Mutating a minibinder against acyl-CoA thioesterase

The starting design is a 72-residue minibinder whose two helices lie across strands, loops and a helix of its target, acyl-CoA thioesterase.

Target: MTLREQEIQRRTELSVTRVTKAVFPSTTNHHNTLFGGTALAWMDEVSFIAATRFCRLPLVTVSTDRIDFNHPIAAGSIVELVGRVVKVGNTSLKVEVEVFVESMSCDGREKAIHGLFSFVAIDDDKRPVPVLPGFAT

Starting binder: NSAEEQEKEFRDLWDRKEKERRRLEREGRKIEKKLEKDGGKDEKTIKAFHRHLEKMEEFHREFMRELRKIFQ

Here is the predicted structure of the unmutated complex.
């Protein structure tokens, strides 16, 4: 394993980002009415945090792969989002976000949503820079 | 609106914007590959990258504007 690969493994482990939320029923709260839109916002935030923890450089999103909304997330659920860096290029990162749904009334969880977010590290002039300066590709 | 109606409106919005979203996804992947190939040093690729970022921002702004209408 190269020094670059060792550093990637170390930073990948340290940058895993987990956020857990309870989705409460409400008769007047619009929060429950935007499960899909709320999930998108949470996934975007979690992916950005994981990428930032990995490289500590300014980042911009350049692409997202298809996000499957095949599973509506009901009120009365516990939701966990897990963001993890899964690919490291020269100037780019890919972060996988998995969204798990768990009932409040029973054990077990299942993956409801999956997305892949690609970032490019930039300098102050928004020019691409290496994500791991000092570690040759 | 009921939770069910707003979820349907969100899915309809998501489906309406799918073609443009996927076009931006493909453009982003092509630019990412070019940046990796030229090490982020080719000025033509950097200009395309910056233009792509503007399109992403415009798409996000319009999507959020439409999403907010669902809240009325």
């Amino acid at each position: 394993m190269t020094l670059r690969e060792q550093e990637i493994q170390r930073r990948t482990e340290l940058s895993v980002t987990r956020v857990t939320k309870a989705v409460f029923p409400s008769t007047t709260n619009h929060h429950n009415t935007l499960f899909g839109g709320t999930a998108l916002a949470w996934m975007d935030e979690v992916s950005f945090i994981a990428a930032t923890r990995f490289c500590r450089l300014p980042l911009v999103t350049v692409s997202t792969d298809r996000i499957d909304f095949n599973h509506p997330i009901a009120a009365g659920s516990i939701v966990e989002l897990v963001g993890r860096v899964v690919k490291v290029g020269n100037t780019s990162l890919k972060v996988e976000v998995e969204v798990f749904v768990e009932s409040m009334s029973c054990d077990g969880r299942e993956k409801a949503i999956h997305g892949l977010f690609s970032f490019v590290a930039i300098d102050d002039d928004k020019r691409p820079v290496p994500v791991l300066p000092g570690f040759a590709t | 609106n009921s939770a069910e109606e707003q979820e349907k409106e969100f899915r309809d919005l998501w489906d309406r914007k799918e073609k443009e979203r996927r076009r931006l996804e493909r453009e982003g992947r092509k630019i990412e590959k070019k940046l990796e190939k030229d090490g982020g040093k080719d000025e033509k690729t950097i200009k395309a990258f910056h233009r792509h970022l503007e399109k992403m921002e415009e798409f996000h702004r319009e999507f959020m504007r439409e999403l907010r209408k669902i809240f009325q």

The binder's Phe10 and Trp14 sit near target Phe69, while its Phe49 covers a largely hydrophobic patch around target Val62. All structures and binding effects here are computed, not measured, and may be mistaken. Each variant is made from, and compared with, the incumbent, the best design so far. Mutations are always in the binder.

1. Q: Serine replaces Ala3, aspartate Glu7, valine Glu25 and tryptophan His52. The first two only graze the target, Glu25 rests on target Thr64, and His52 hydrogen-bonds to target Val62's backbone. How would this change engagement? A: Predicted engagement weakens greatly. No reliable pose emerges, so no single mutation can be blamed.

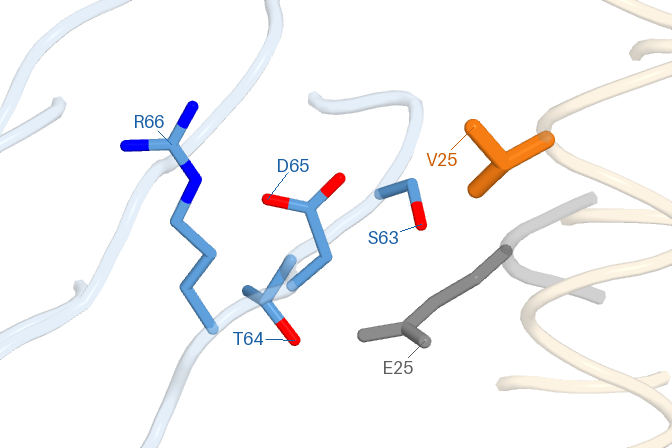
Valine in place of Glu25 near target Thr64 and Asp65, with the old side chain gray, the new orange and target residues blue. The close-ups each come from a single predicted structure, whose polar contacts are dashed; a bond that most other predictions lack is treated as absent in the text.

2. Q: Glu43 forms a salt bridge with target Arg127. Does glutamine in its place leave binding unchanged? A: No, predicted binding goes down. Gln43 hydrogen-bonds to Arg127, but the lost charge attraction probably matters.

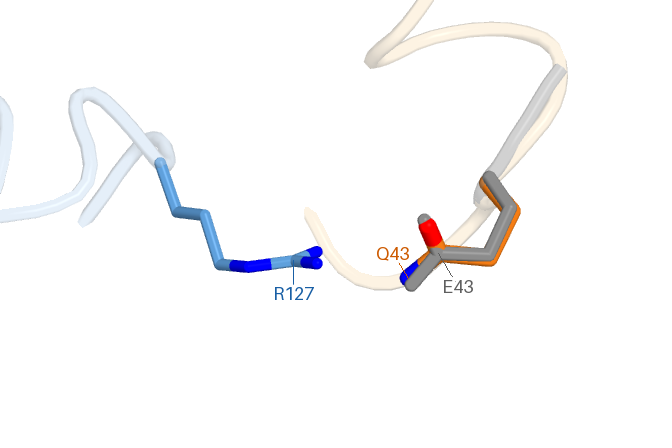
Glutamine in place of Glu43, beside target Arg127.

3. Q: Glu7 brushes target Phe35 and Gly36, while Glu36 hydrogen-bonds along target Asn90 to Ser92. With asparagine in place of both, where does the variant stand? A: Ahead in the prediction, so it becomes the incumbent. Asn36 adds hydrogen bonds to target Asn90 and Thr91, binder Met56 gains contact with target Thr61 and Val62, and Asn7 remains peripheral. The shorter amide may suit that loop, though neither mutation is tested alone.

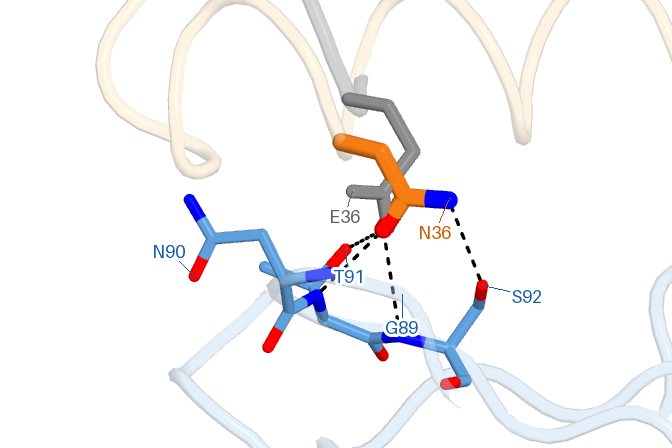
Asparagine in place of Glu36, with target Gly89 to Ser92.

4. Q: Aspartate replaces Glu4, tyrosine Gln6, asparagine Phe10 and lysine Gly39. Phe10 lies on target Gly36 and Gly37; the others make little or no contact. Tell me if this compromises binding. A: Yes, predicted binding is badly compromised. Tyr6 reaches target His31 and Lys39 target Asn90, but neither Asp4 nor Asn10 holds a contact. Removing the ring from the glycines is a plausible cause, though not isolated.

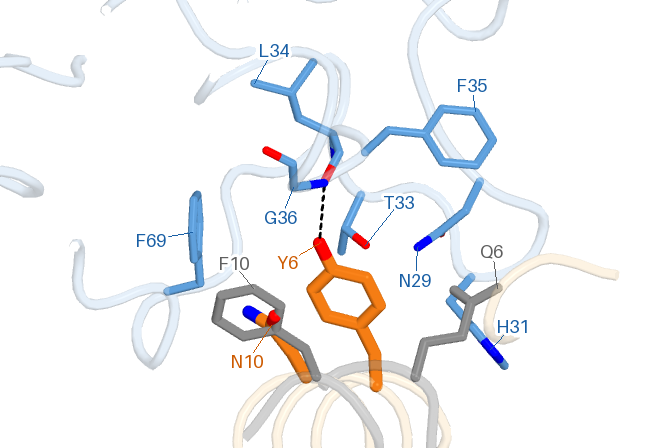
Tyrosine for Gln6 and asparagine for Phe10 near target His31 and Gly36, with the old binder laid onto the new pose.

5. Q: Gly28 skims target Val62, Phe49 covers the patch around it, His50 hydrogen-bonds to target Lys126's backbone, and Phe71 touches target Leu34. Is the binder improved by proline, leucine, glutamate and methionine in their respective places? A: It appears not; predicted binding worsens sharply, with no dependable pose. Proline could disrupt the helix and leucine underfill the patch, but their effects cannot be separated.

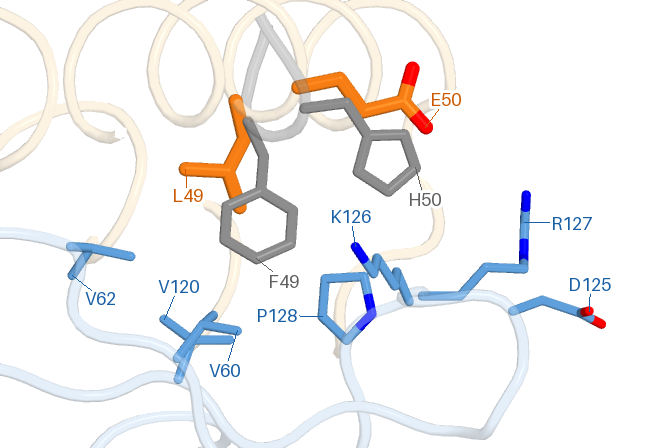
Leucine for Phe49 and glutamate for His50 near target Val62 and Lys126, with the variant laid onto the earlier pose.

6. Q: Tryptophan replaces Phe10, glutamate Arg29, valine Glu32 and tyrosine His52. Phe10 lies on the target glycines and His52 on target Val62; Arg29 pairs with target Asp65, and Glu32 bonds to target Ser92, Ser118 and Lys94. How would engagement change? A: It is predicted to weaken. Trp10 and Tyr52 preserve the old contacts, but Glu29 faces Asp65's like charge, and Val32 trades polar bonds for contact with Val62. These polar losses are the likeliest explanation.

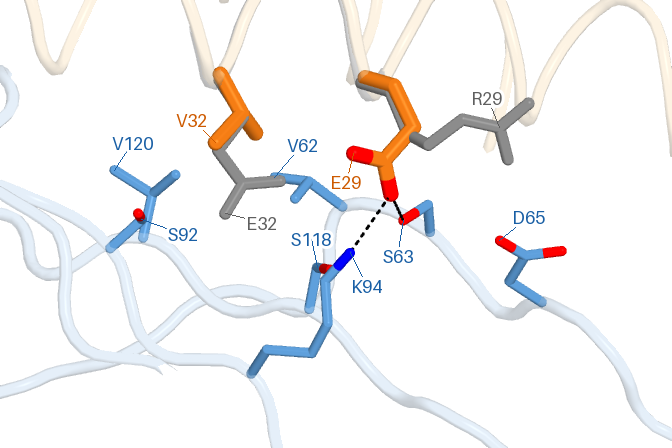
Valine for Glu32 and glutamate for Arg29, with target Asp65, Ser92, Lys94 and Ser118.

7. Q: Glu25 touches and hydrogen-bonds to target Thr64. Does arginine in its place leave binding unchanged? A: No, predicted binding goes up, and this becomes the incumbent. Arg25 bonds to Thr64's backbone and extends along target Asp65 and Arg66, while binder Trp14 gains a bond to target Ile67's backbone. A long, positive side chain probably suits Asp65's neighbourhood better than an acid.

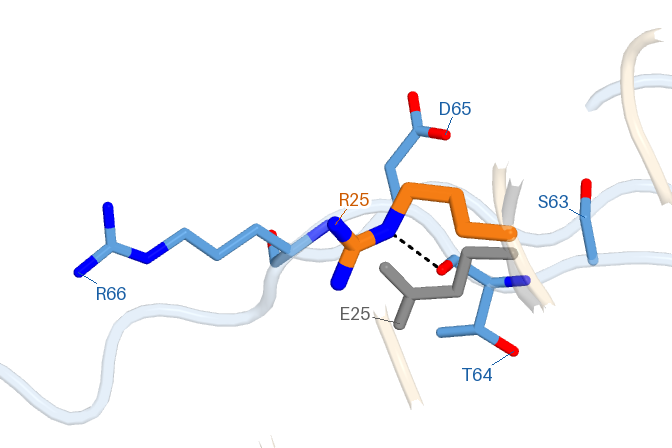
Arginine in place of Glu25, along target Ser63 to Arg66.

8. Q: Glu32 sits against target Ser92 and hydrogen-bonds to it. With histidine in its place, where does the variant stand? A: Far behind the incumbent in the prediction, and without a credible pose. A rigid ring may fit poorly where the flexible acid reaches the serine.

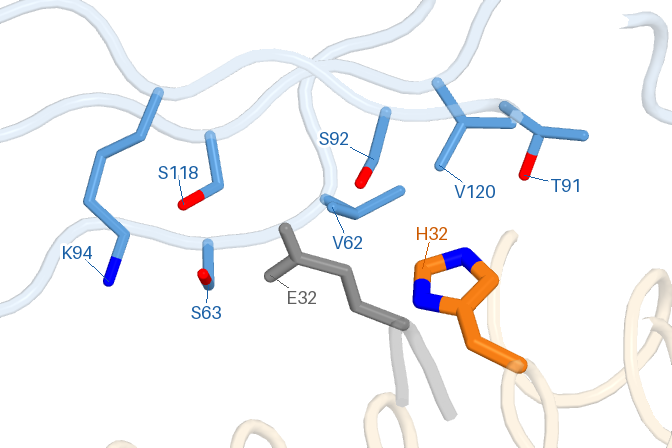
Histidine in place of Glu32, near target Ser92, Lys94 and Ser118.

9. Q: Arg11 only grazes target Phe69 and Asn70. Tell me if asparagine in its place compromises binding. A: Yes, predicted binding suffers. Asn11 still brushes Phe69; elsewhere, binder Phe10 and Leu67 gain target Phe35, while Arg25 loses its packing against target Thr64. These contacts do not clearly explain the drop.

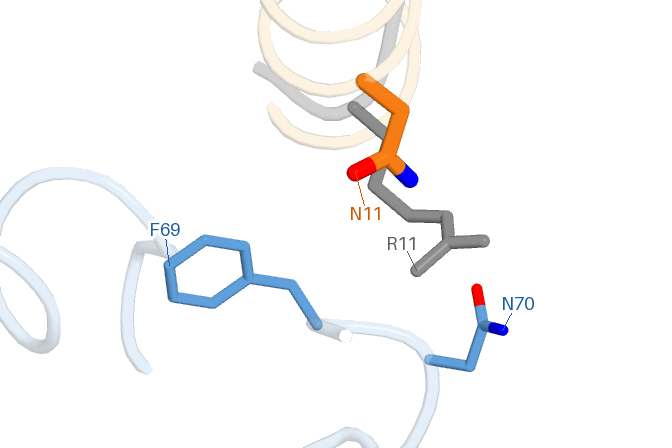
Asparagine in place of Arg11, beside target Phe69 and Asn70.

10. Q: Phe49 contacts target Val60, Val62, Val120, Ile122 and Pro128. Is the binder improved by valine in its place? A: It appears not; predicted binding falls steeply, and the pose becomes uncertain. Valine is hydrophobic too, but probably too small to span this patch.

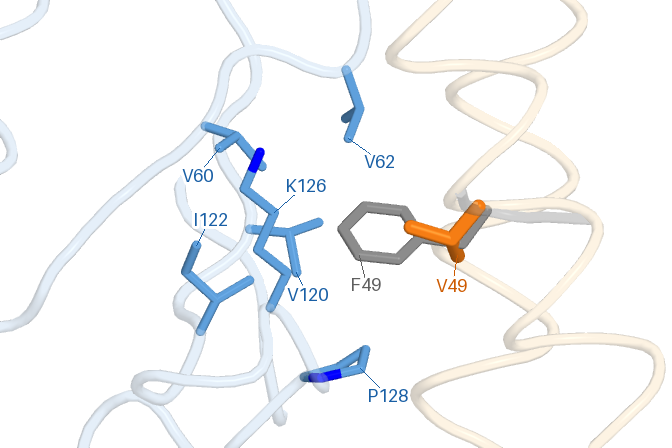
Valine in place of Phe49 near target Val60, Val62 and Val120, with the variant laid onto the earlier pose.

11. Q: Arg11 lightly touches target Phe69 and Asn70, and Phe71 rests on target Leu34. How would glycine and tyrosine in their respective places change engagement? A: Modelled engagement weakens. Gly11 has no stable contact, and Tyr71 moves to target Phe35. Both replacements of Arg11 accompany a decline, perhaps because asparagine and glycine support a helix less well, though Tyr71 may contribute here.

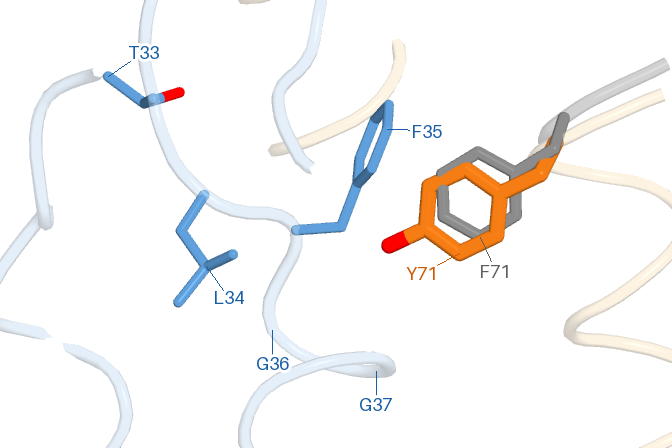
Tyrosine in place of Phe71, near target Leu34 and Phe35.

12. Q: Phe10 lies against target Gly36, Gly37 and Phe69. Does tryptophan in its place leave binding unchanged? A: Yes, predicted binding is about the same, and the incumbent stays. Trp10 touches the same residues, suggesting that either flat ring suits the surface the glycines leave open.

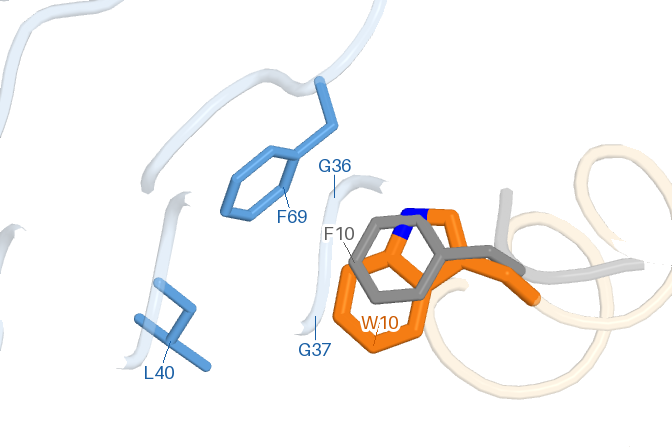
Tryptophan in place of Phe10, with target Gly36, Gly37, Leu40 and Phe69.

13. Q: Glutamine replaces Asn7, leucine Arg29, isoleucine Phe49 and histidine Phe63. Asn7 is peripheral, Arg29 pairs with target Asp65, Phe49 covers the hydrophobic patch, and Phe63 touches target Leu40. Where does this variant stand? A: Far behind in the prediction, with no trustworthy pose. Shrinking Phe49 again is suspect, although the lost salt bridge or the other mutations could contribute.

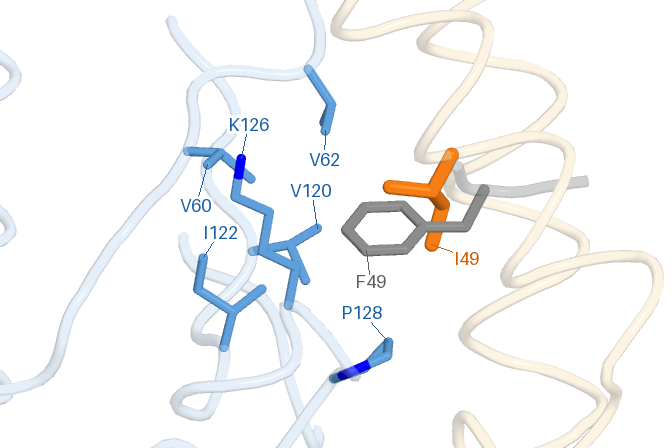
Isoleucine in place of Phe49, near target Val60, Val62, Val120 and Ile122.

14. Q: Leu35 nestles against target Val120 and Pro128, and Phe71 against target Leu34. Tell me if tyrosine in place of Leu35, with leucine in place of Phe71, compromises binding. A: Yes, severely, according to the prediction. Tyr35 leaves Val120 for target Thr91 and bonds to Pro128's backbone, while Leu71 meets target Gly37 and Thr38. The pose shifts, breaking Arg29's salt bridge and Trp14's hydrogen bond. Tyrosine's bulk may displace the binder, though Leu71 could share responsibility.

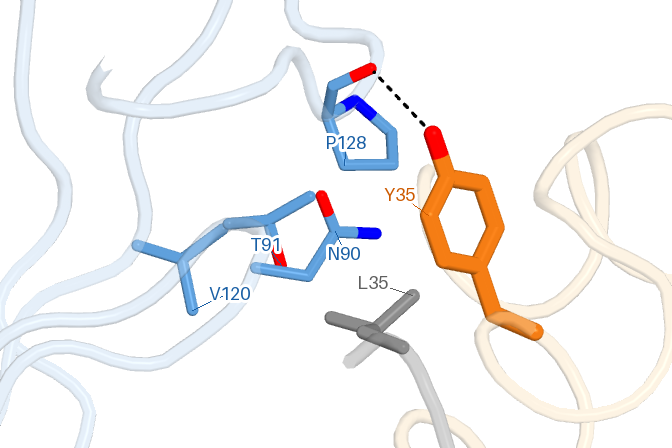
Tyrosine in place of Leu35, near target Thr91, Val120 and Pro128.

15. Q: Phe10 lies on the target glycines, Glu18 skims target Arg66, Ile46 touches target Pro128, and Met56 touches target Thr61. Is the binder improved by tryptophan, aspartate, valine and glutamine in their respective places? A: It appears not; predicted binding worsens. Trp10 and Val46 keep their partners, Asp18 loses touch, and Gln56 bonds to Thr61's backbone and meets target Val62. Since Trp10 alone is neutral, the other mutations probably carry the cost.

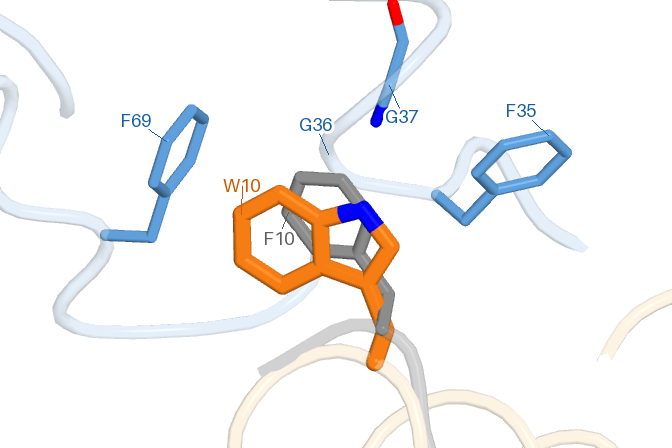
Tryptophan in place of Phe10, near target Phe35, Gly36, Gly37 and Phe69.

16. Q: Tryptophan replaces Phe10, tyrosine His50, threonine Leu67 and lysine Phe71. Phe10 lies on the target glycines and Phe69, His50 bonds to target Lys126's backbone, Leu67 grazes target Gly37, and Phe71 touches target Leu34. How would engagement change? A: It is predicted to strengthen, making this the incumbent. Tyr50 keeps the Lys126 bond. Trp10, Thr67 and Lys71 all meet target Phe35, Trp10 also reaches target Leu40, and binder Asn7 bonds to the backbone of target Leu34 and Gly36. Closer packing around Phe35 may explain the gain, but no one mutation can be credited.

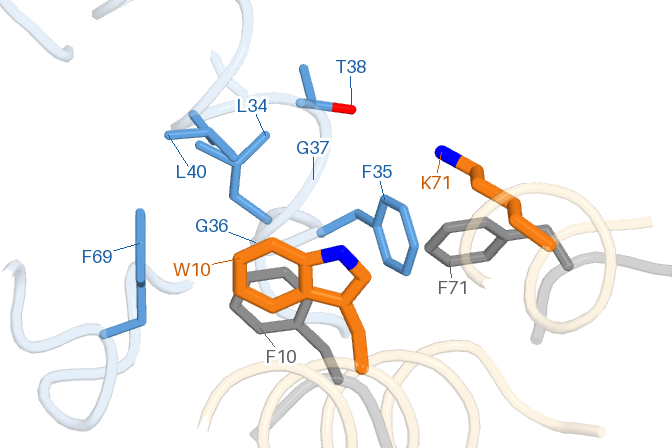
Tryptophan for Phe10 and lysine for Phe71, with target Leu34, Phe35, Leu40 and Phe69.

Variant 16 is the overall best, predicted to bind far better than the start, with a confidently modelled interface. It carries Asn7, Trp10, Arg25, Asn36, Tyr50, Thr67 and Lys71.

Final binder: NSAEEQNKEWRDLWDRKEKERRRLRREGRKIEKKLNKDGGKDEKTIKAFYRHLEKMEEFHREFMRETRKIKQ

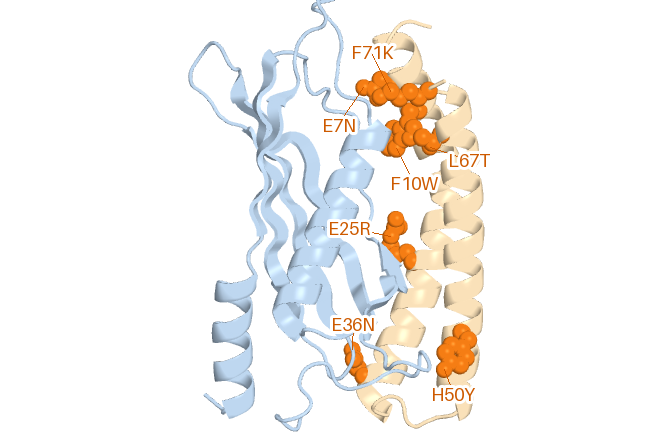
The final complex, with the target pale blue, the binder pale orange and side chains that differ from the start as orange spheres.

The predictions favor a binder with aromatic side chains at both ends of the interface: Phe49 on the target's valine-rich patch, and phenylalanine or tryptophan at position 10 over target Gly36 and Gly37, beside binder Trp14. Between them, they favor arginines at 25 and 29 near target Asp65, Glu32 at target Ser92, and Glu43 opposite target Arg127. With less certainty, they favor Asn36 on the target's Asn90 loop, a compact Leu35, and the combination of Trp10, Thr67 and Lys71 around target Phe35. They argue against shrinking Phe49, putting a ring at 32, neutralizing Glu43 or shortening Arg11, and, from combined mutations only, against a small polar residue at 10 or an acid facing target Asp65.